# A minibinder's interface with an ArsR-type protein

The target is a bacterial HTH arsR-type domain-containing protein.

Target sequence: MQDPLSLTFAALADPTRRAMLAQLSKGEANVSDLAKPFLKEMSLPAVTKHLKVLEKAGLITKSKEAQWRPCKLNGDGLKDVADWMEQYRVFWEESLDRLDAYLKTVTVKEKPKGKKHGRKK

Starting minibinder: SAEEALKEVREKFAEVKRLREEVRKSKNRIEKIIAFFGMGALLKQMEEILDEVKGYSPQLEKLYELVEANYKMFYEGIKKAYQ

Predicted starting complex, target first:
């Protein structure tokens, strides 16, 4: 793909891939163990496809050890992102606060007190 | 429908704020990054929803522009950090 950061952003836009990485942040796991929590909602090929996306983005690596310990979080590129996120954090918080404040004032032509109910009949 | 769009946007933004709190409280770098990209993904989704209804009113058009600016700053700032 393009640069590593663009790949990381695209890979982590998906909530399932975010959950897979969160599990790996607690320790490495083989594919079988990593997949188990997700098999309730998707097939094993779908899990494998997600893991391939994470691998292509450089967010996980496969161990050359035994097959039982293949997925490990690759934290090297992530360190730089985390540091940058903290440095840039003031801008996000201020921008989000302004967005939050403005969003509270927005109305559509609605009853005054009903805008929090979404679809009411 | 502008009403449903605004409702959805509010729900997604509530989740953005929840993820921001997770970024603040987490001691794990990976969890922080995970929450951060979740926030960006939700802002992008809000932008796409608002793009469909921004012509409904000046308020929705301004909301769209604010969401777009937040997403672009988020995305482009990180992109520059890797150049």
């Amino acid at each position: 793909m393009q640069d590593p950061l663009s790949l990381t952003f695209a890979a982590l836009a998906d909530p399932t891939r975010r959950a897979m990485l969160a599990q790996l942040s607690k320790g490495e796991a083989n594919v079988s163990d990593l997949a188990k929590p997700f098999l309730k909602e998707m097939s094993l090929p779908a899990v494998t496809k997600h893991l391939k996306v994470l691998e292509k983005a450089g967010l996980i690596t496969k161990s050359k050890e035994a097959q039982w310990r293949p997925c490990k979080l690759n934290g090297d590129g992530l360190k730089d992102v985390a540091d940058w996120m903290e440095q840039y954090r003031v801008f996000w918080e201020e921008s989000l606060d302004r967005l939050d404040a403005y969003l509270k004032t927005v109305t559509v032509k609605e009853k005054p007190k009903g805008k929090k109910h979404g679809r009411k009949k | 429908s502008a009403e449903e769009a605004l409702k959805e946007v509010r729900e997604k933004f509530a989740e953005v704020k929840r993820l921001r709190e997770e970024v603040r409280k987490s001691k794990n770098r990976i969890e922080k990054i995970i929450a951060f990209f979740g926030m960006g993904a939700l802002l992008k989704q809000m932008e796409e929803i608002l793009d469909e209804v921004k012509g409904y009113s000046p308020q929705l058009e301004k909301l769209y522009e604010l969401v777009e600016a937040n997403y672009k700053m988020f995305y482009e700032g990180i992109k520059k950090a890797y150049q």

Every structure and outcome here comes from a computational prediction of the interface, not from a measurement.

## Helix 1 and the target's C-terminal region

Q: The starting design is the first parent, the best design so far, on which a trial is built. What does Phe13Met do in its helix 1?

A: The design ranks about the same, so the parent stays. Methionine touches target Leu99, Asp100 and Leu103 as phenylalanine does, suggesting that a flexible nonpolar chain can stand in for the ring.

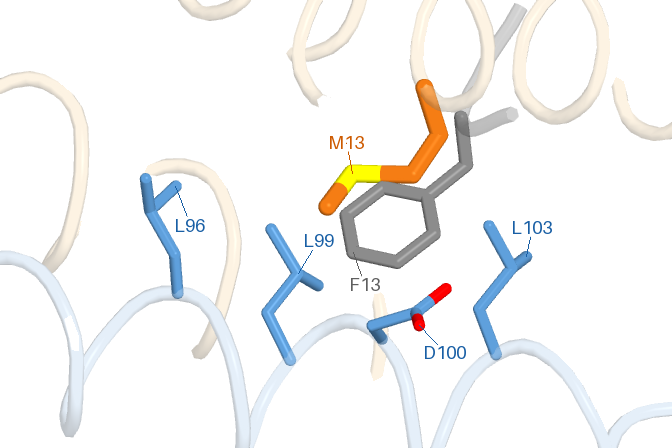
Phe13Met, with the old side chain gray, the new one orange, and target Leu96, Leu99, Asp100 and Leu103 blue. These views use one predicted model apiece and draw its polar contacts as dashes; the text follows the consensus of the predictions, so the two can differ.

Q: What about Glu3Ile, near the binder's N-terminus?

A: Computed binding holds level, and Glu3 stays. Both side chains rest against target Val108, and making that contact more hydrophobic brings no evident benefit.

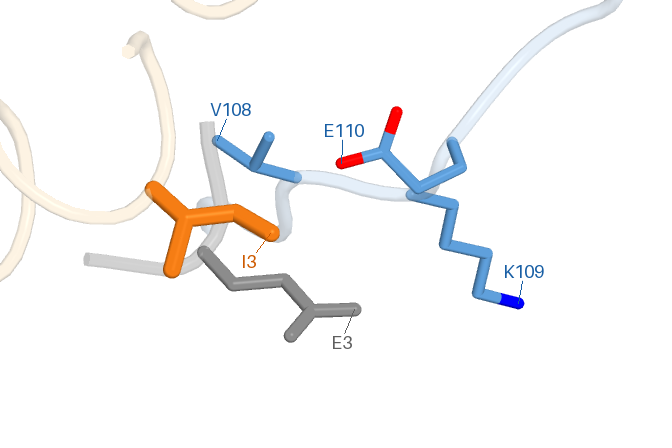
Glu3Ile beside target Val108, Lys109 and Glu110.

## Helices 2 and 3

Q: How does Phe36Leu, in the binder's helix 2, fare?

A: It ranks better and becomes the parent. Phenylalanine lies against target Met85 and Trp92, whereas leucine meets Trp84 and Met85. Binder Lys32 also reaches target Met85, and binder Glu31 gains a salt bridge to target Lys26. The smaller, still hydrophobic side chain may let helix 2 settle more comfortably against this surface.

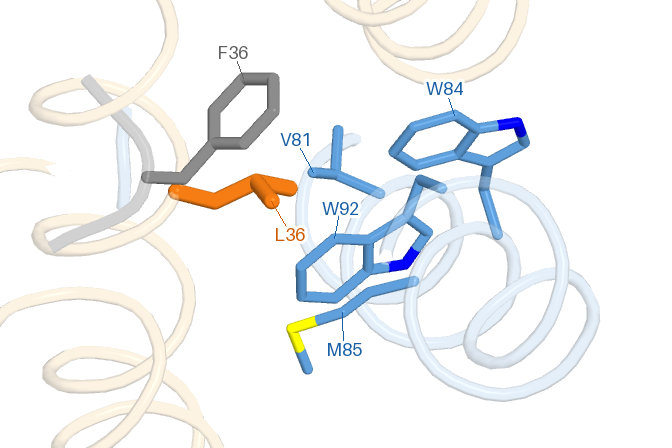
Phe36Leu among target Val81, Trp84, Met85 and Trp92.

Q: With Leu36 in place, what happens when Tyr82Phe removes a hydroxyl from the end of helix 3?

A: Predicted affinity is essentially unchanged, and Tyr82 remains. The ring keeps target Lys72 and exchanges target Leu78 for Leu5, plausibly an even trade of nonpolar neighbours.

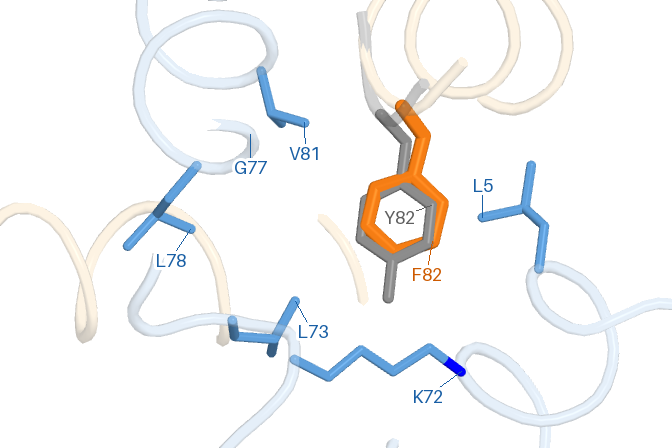
Tyr82Phe with target Leu5, Lys72 and Leu78.

Q: And Ala81Gly, one position earlier?

A: The calculation has no real preference, so alanine stays. Its methyl group contacts target Asp80 and Val81, which glycine only grazes. These contacts seem to contribute little.

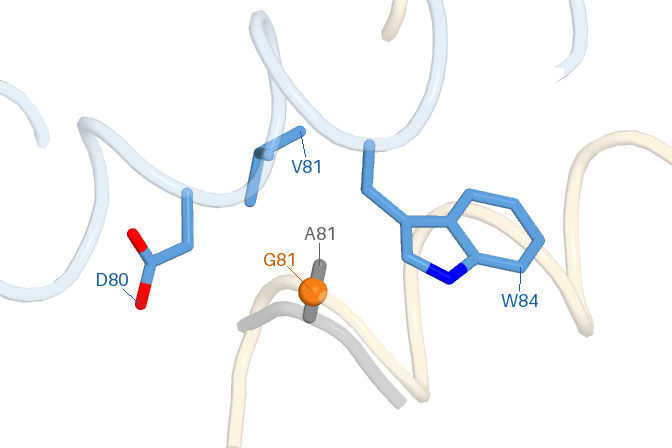
Ala81Gly near target Asp80, Val81 and Trp84.

Q: Glu31Asp shortens an acidic side chain in helix 2. What follows?

A: The design ranks alongside the parent, which is retained. Aspartate loses the salt bridge to target Lys26 and just brushes target Ala22. That bridge is therefore unlikely to be the main reason Phe36Leu is favored.

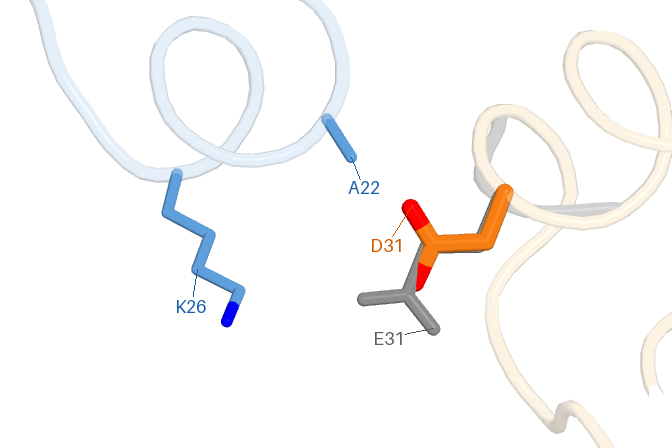
Glu31Asp with target Ala22 and Lys26.

Q: What does Ala41Phe do farther along helix 2?

A: Computed binding goes down, and Ala41 is kept. Both residues contact target Phe9 and Ala13, so the much larger ring finds no new partner. The contacts alone do not explain the drop, though the site may have room for little more than a methyl group.

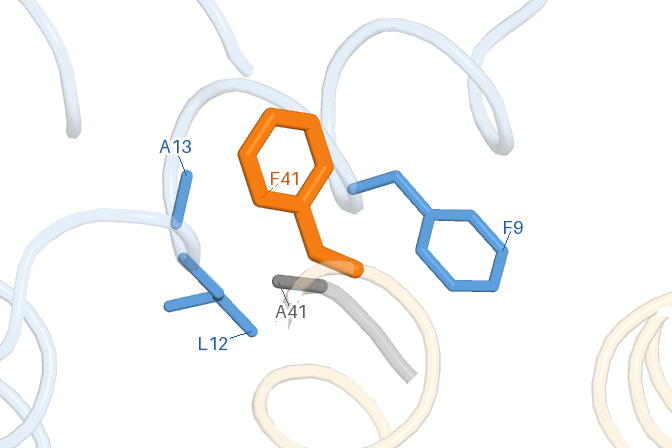
Ala41Phe beside target Phe9, Leu12 and Ala13.

## Along helix 1 and the start of helix 3

Q: How does Leu6Met, early in helix 1, compare with the parent?

A: It is expected to bind about as well, and is not adopted. Leucine touches target Val106, Thr107 and Val108. Methionine lets go of the threonine but keeps the valines, which may be the contacts that matter.

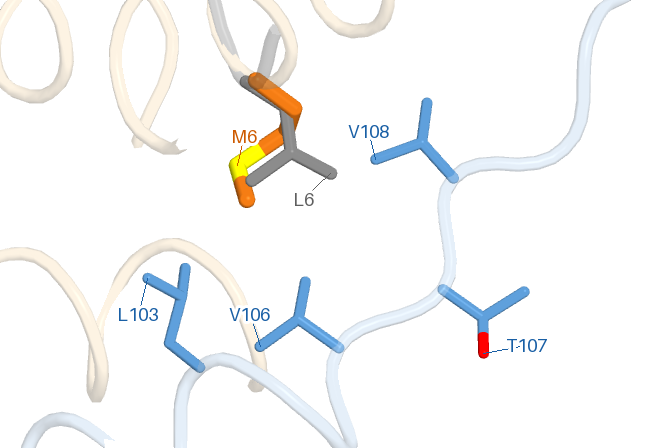
Leu6Met with target Leu103, Val106, Thr107 and Val108.

Q: What comes of Leu19Arg, later in the same helix?

A: Predicted affinity is far lower, and the parent stands. Leucine lies against target Arg18, so the substitution puts one positive charge beside another. Salt bridges from binder Glu15 to target Arg18 and from binder Glu31 to target Lys26 also disappear. Repulsion in place of a nonpolar contact is the likely cause.

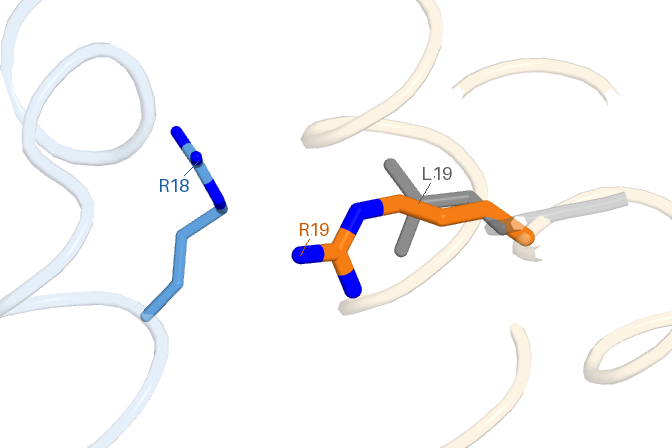
Leu19Arg next to target Arg18.

Q: Back at the binder's N-terminus, what does Glu3Ala change?

A: The ranking hardly moves, and Glu3 stays. In this parent the glutamate sits near the like charge of target Glu110, while alanine touches target Val108. Together with Glu3Ile, this suggests a tolerant position at the edge of the interface.

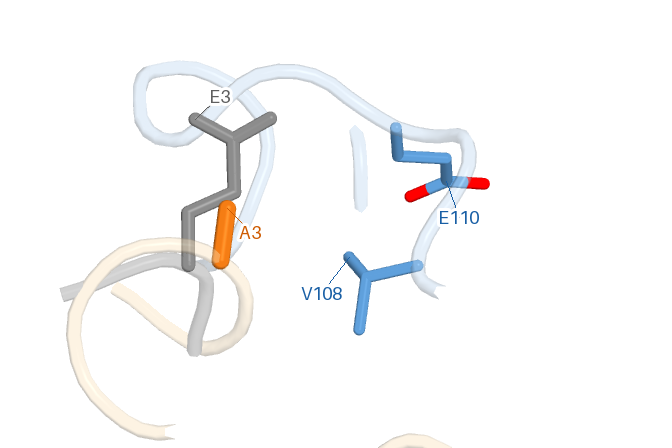
Glu3Ala near target Val108 and Glu110.

Q: How does the calculation treat Gln59Phe, at the start of helix 3?

A: It is neither favored nor disfavored, so glutamine remains. The hydrogen bond from this residue's backbone to target Tyr102 survives, as it needs no particular side chain. The bond to the backbone of target Thr105 and the contact with Val106 are lost at no apparent net cost.

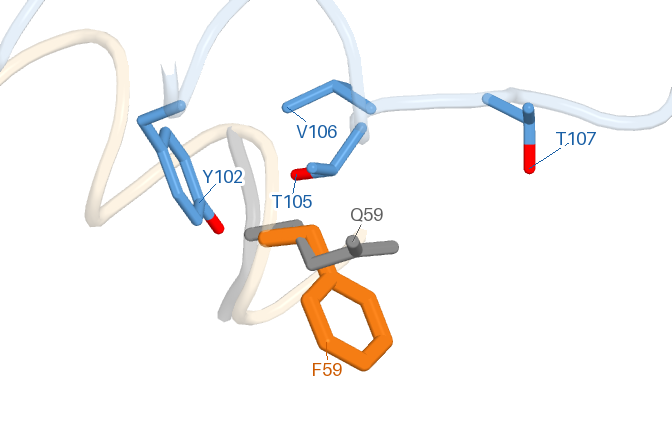
Gln59Phe with target Tyr102, Thr105 and Val106.

Q: What is the effect of Arg20Ala in helix 1?

A: Computed binding stays about the same, as does the parent. Arginine forms a salt bridge with target Asp97 and lies along Trp92 and Glu93, whereas alanine scarcely reaches target Trp92 and Leu96. Surface salt bridges compete with water and often yield little, which may be the case here.

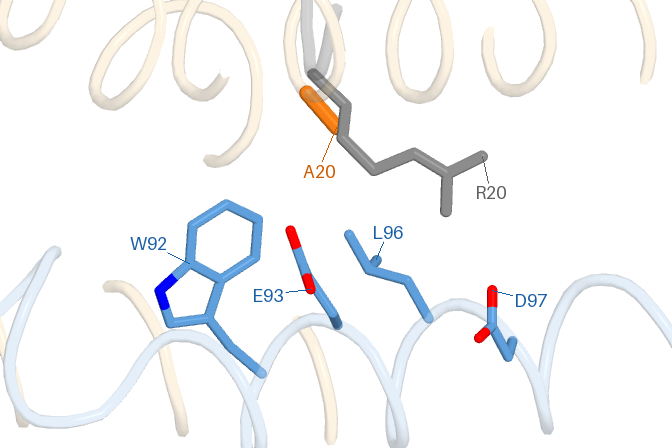
Arg20Ala opposite target Trp92, Glu93, Leu96 and Asp97.

Q: What does Phe13Met do now that the parent carries Leu36?

A: It again ranks level and is not carried forward. Methionine keeps target Leu99, Asp100 and Leu103 but misses Leu96, which the ring reaches in this parent. Binder Val9 gains a contact with target Leu103, perhaps compensating.

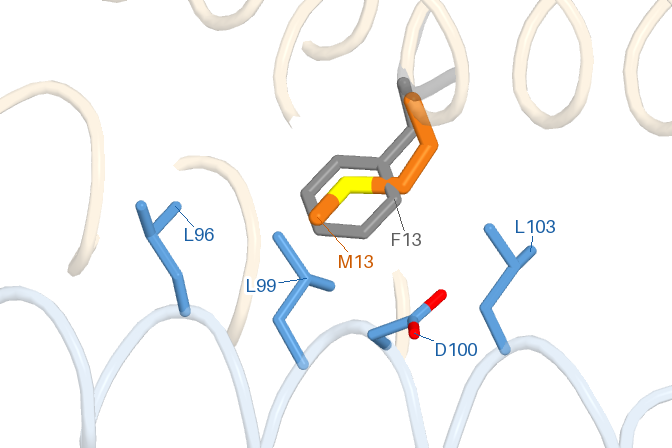
Phe13Met among target Leu96, Leu99, Asp100 and Leu103.

Q: And a branched side chain at that position, Phe13Leu?

A: Predicted affinity is similar, and Phe13 stays. Leucine has the same partners as methionine, although binder Asn70 loses touch with target Leu99. This leucine-rich patch appears to accept sizeable hydrophobic residues of several shapes.

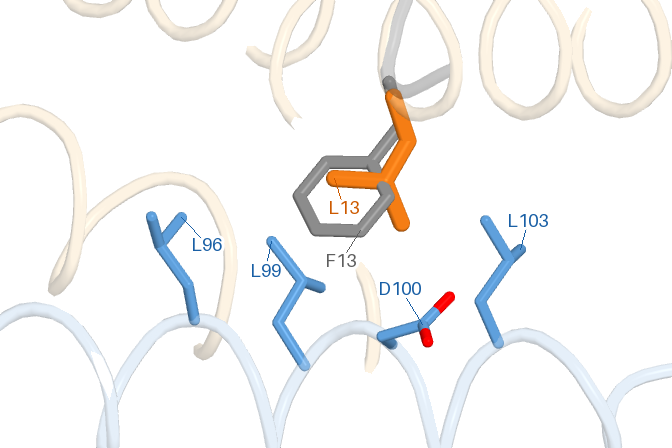
Phe13Leu among target Leu96, Leu99, Asp100 and Leu103.

## Helix 2 and the loop before it

Q: Where does Ala41Thr, in helix 2, leave the design?

A: It ranks worse, so alanine is retained. Threonine loses target Phe9 and only skims Ala13, and new polar contacts elsewhere do not make up the difference. Since phenylalanine is disfavored too, the simplest inference is that this site suits a small side chain.

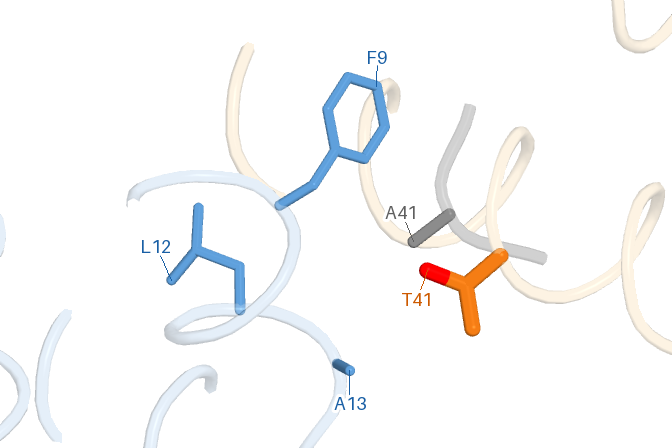
Ala41Thr beside target Phe9, Leu12 and Ala13.

Q: What about Gly40Tyr, right next door?

A: This design is expected to be a stronger binder and becomes the parent. Glycine hardly reaches target Phe9, while tyrosine rests against it, probably covering nonpolar surface that was left open. Replacing glycine also tends to steady a helix. Other contacts shift as well, with binder Ala81 gaining target Trp84 and binder Ile33 losing target Val81.

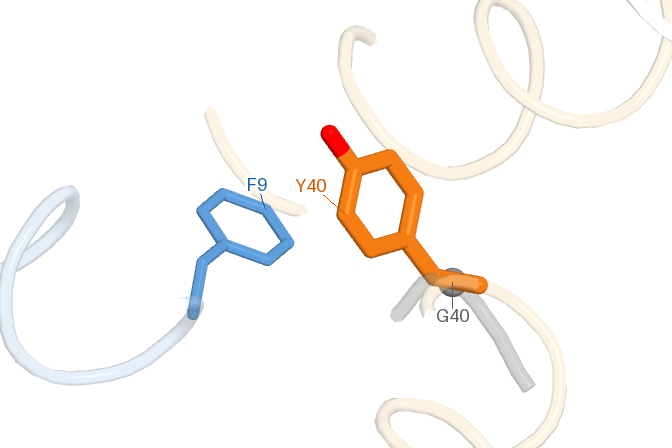
Gly40Tyr next to target Phe9.

Q: On the parent with Leu36 and Tyr40, what does Ile33Gly do in the same helix?

A: Computed binding goes up, making this the new parent. Isoleucine contacts target Leu78 and Ala82, which glycine only grazes, so the local contacts do not explain the gain. Binder Ile30, however, now reaches target Gly75 and Lys79. Removing bulk may let this end of the helix sit closer, even though binder Arg29 comes near the like charge of target Lys79.

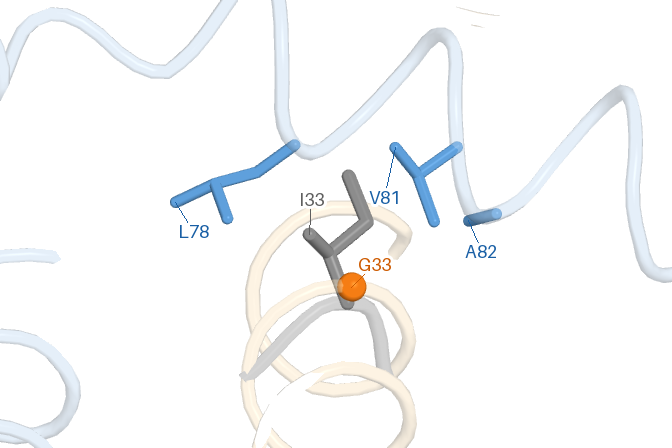
Ile33Gly with target Leu78, Val81 and Ala82.

Q: How does Asn28Gln, in the loop leading into helix 2, fare?

A: It ranks about even with the parent, which stays. Either amide makes only glancing contact with target Ser25, so the extra length seems to add nothing.

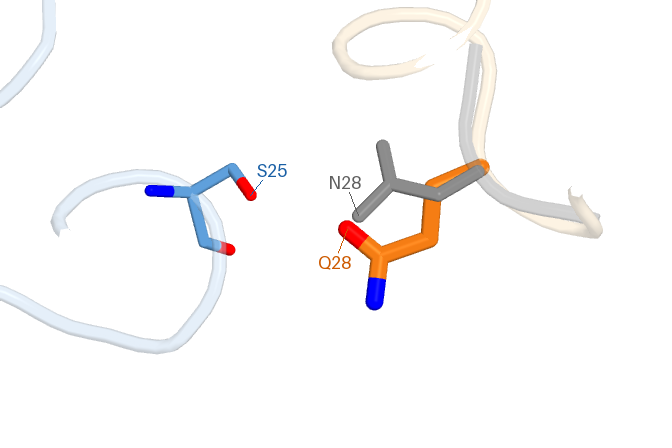
Asn28Gln near target Ser25.

## The whole interface

The best design carries Phe36Leu, Gly40Tyr and Ile33Gly, all in helix 2. It ranks far better than the start, and its interface is predicted with confidence.

Final minibinder: SAEEALKEVREKFAEVKRLREEVRKSKNRIEKGIALFGMYALLKQMEEILDEVKGYSPQLEKLYELVEANYKMFYEGIKKAYQ

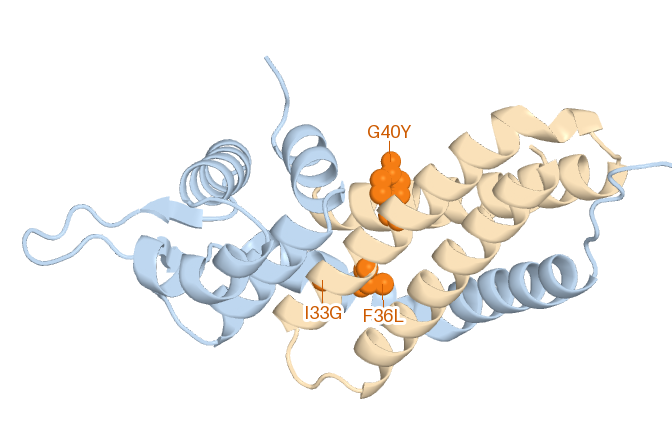
The final complex, with the target pale blue, the binder pale orange and the side chains that differ from the start as orange spheres.

The predictions favor a largely hydrophobic helix 2 with side chains sized to each site. That means glycine rather than isoleucine at binder position 33, leucine at 36 against target Val81, Met85 and Trp92, tyrosine at 40 against target Phe9, and alanine at 41 against target Ala13. Binder Ile30, Ile34, Phe37 and Phe74 also make broad nonpolar contacts, though no trial tests them.

Toward the target's C-terminus, the calculation is more permissive. Binder positions 6 and 13 accept each nonpolar residue tried, and the polar side-chain contacts of binder Arg20 and Gln59 can each be given up with little predicted effect.

What the predictions argue against is a residue larger than alanine at binder position 41 and, above all, a positive charge in place of binder Leu19, near target Arg18.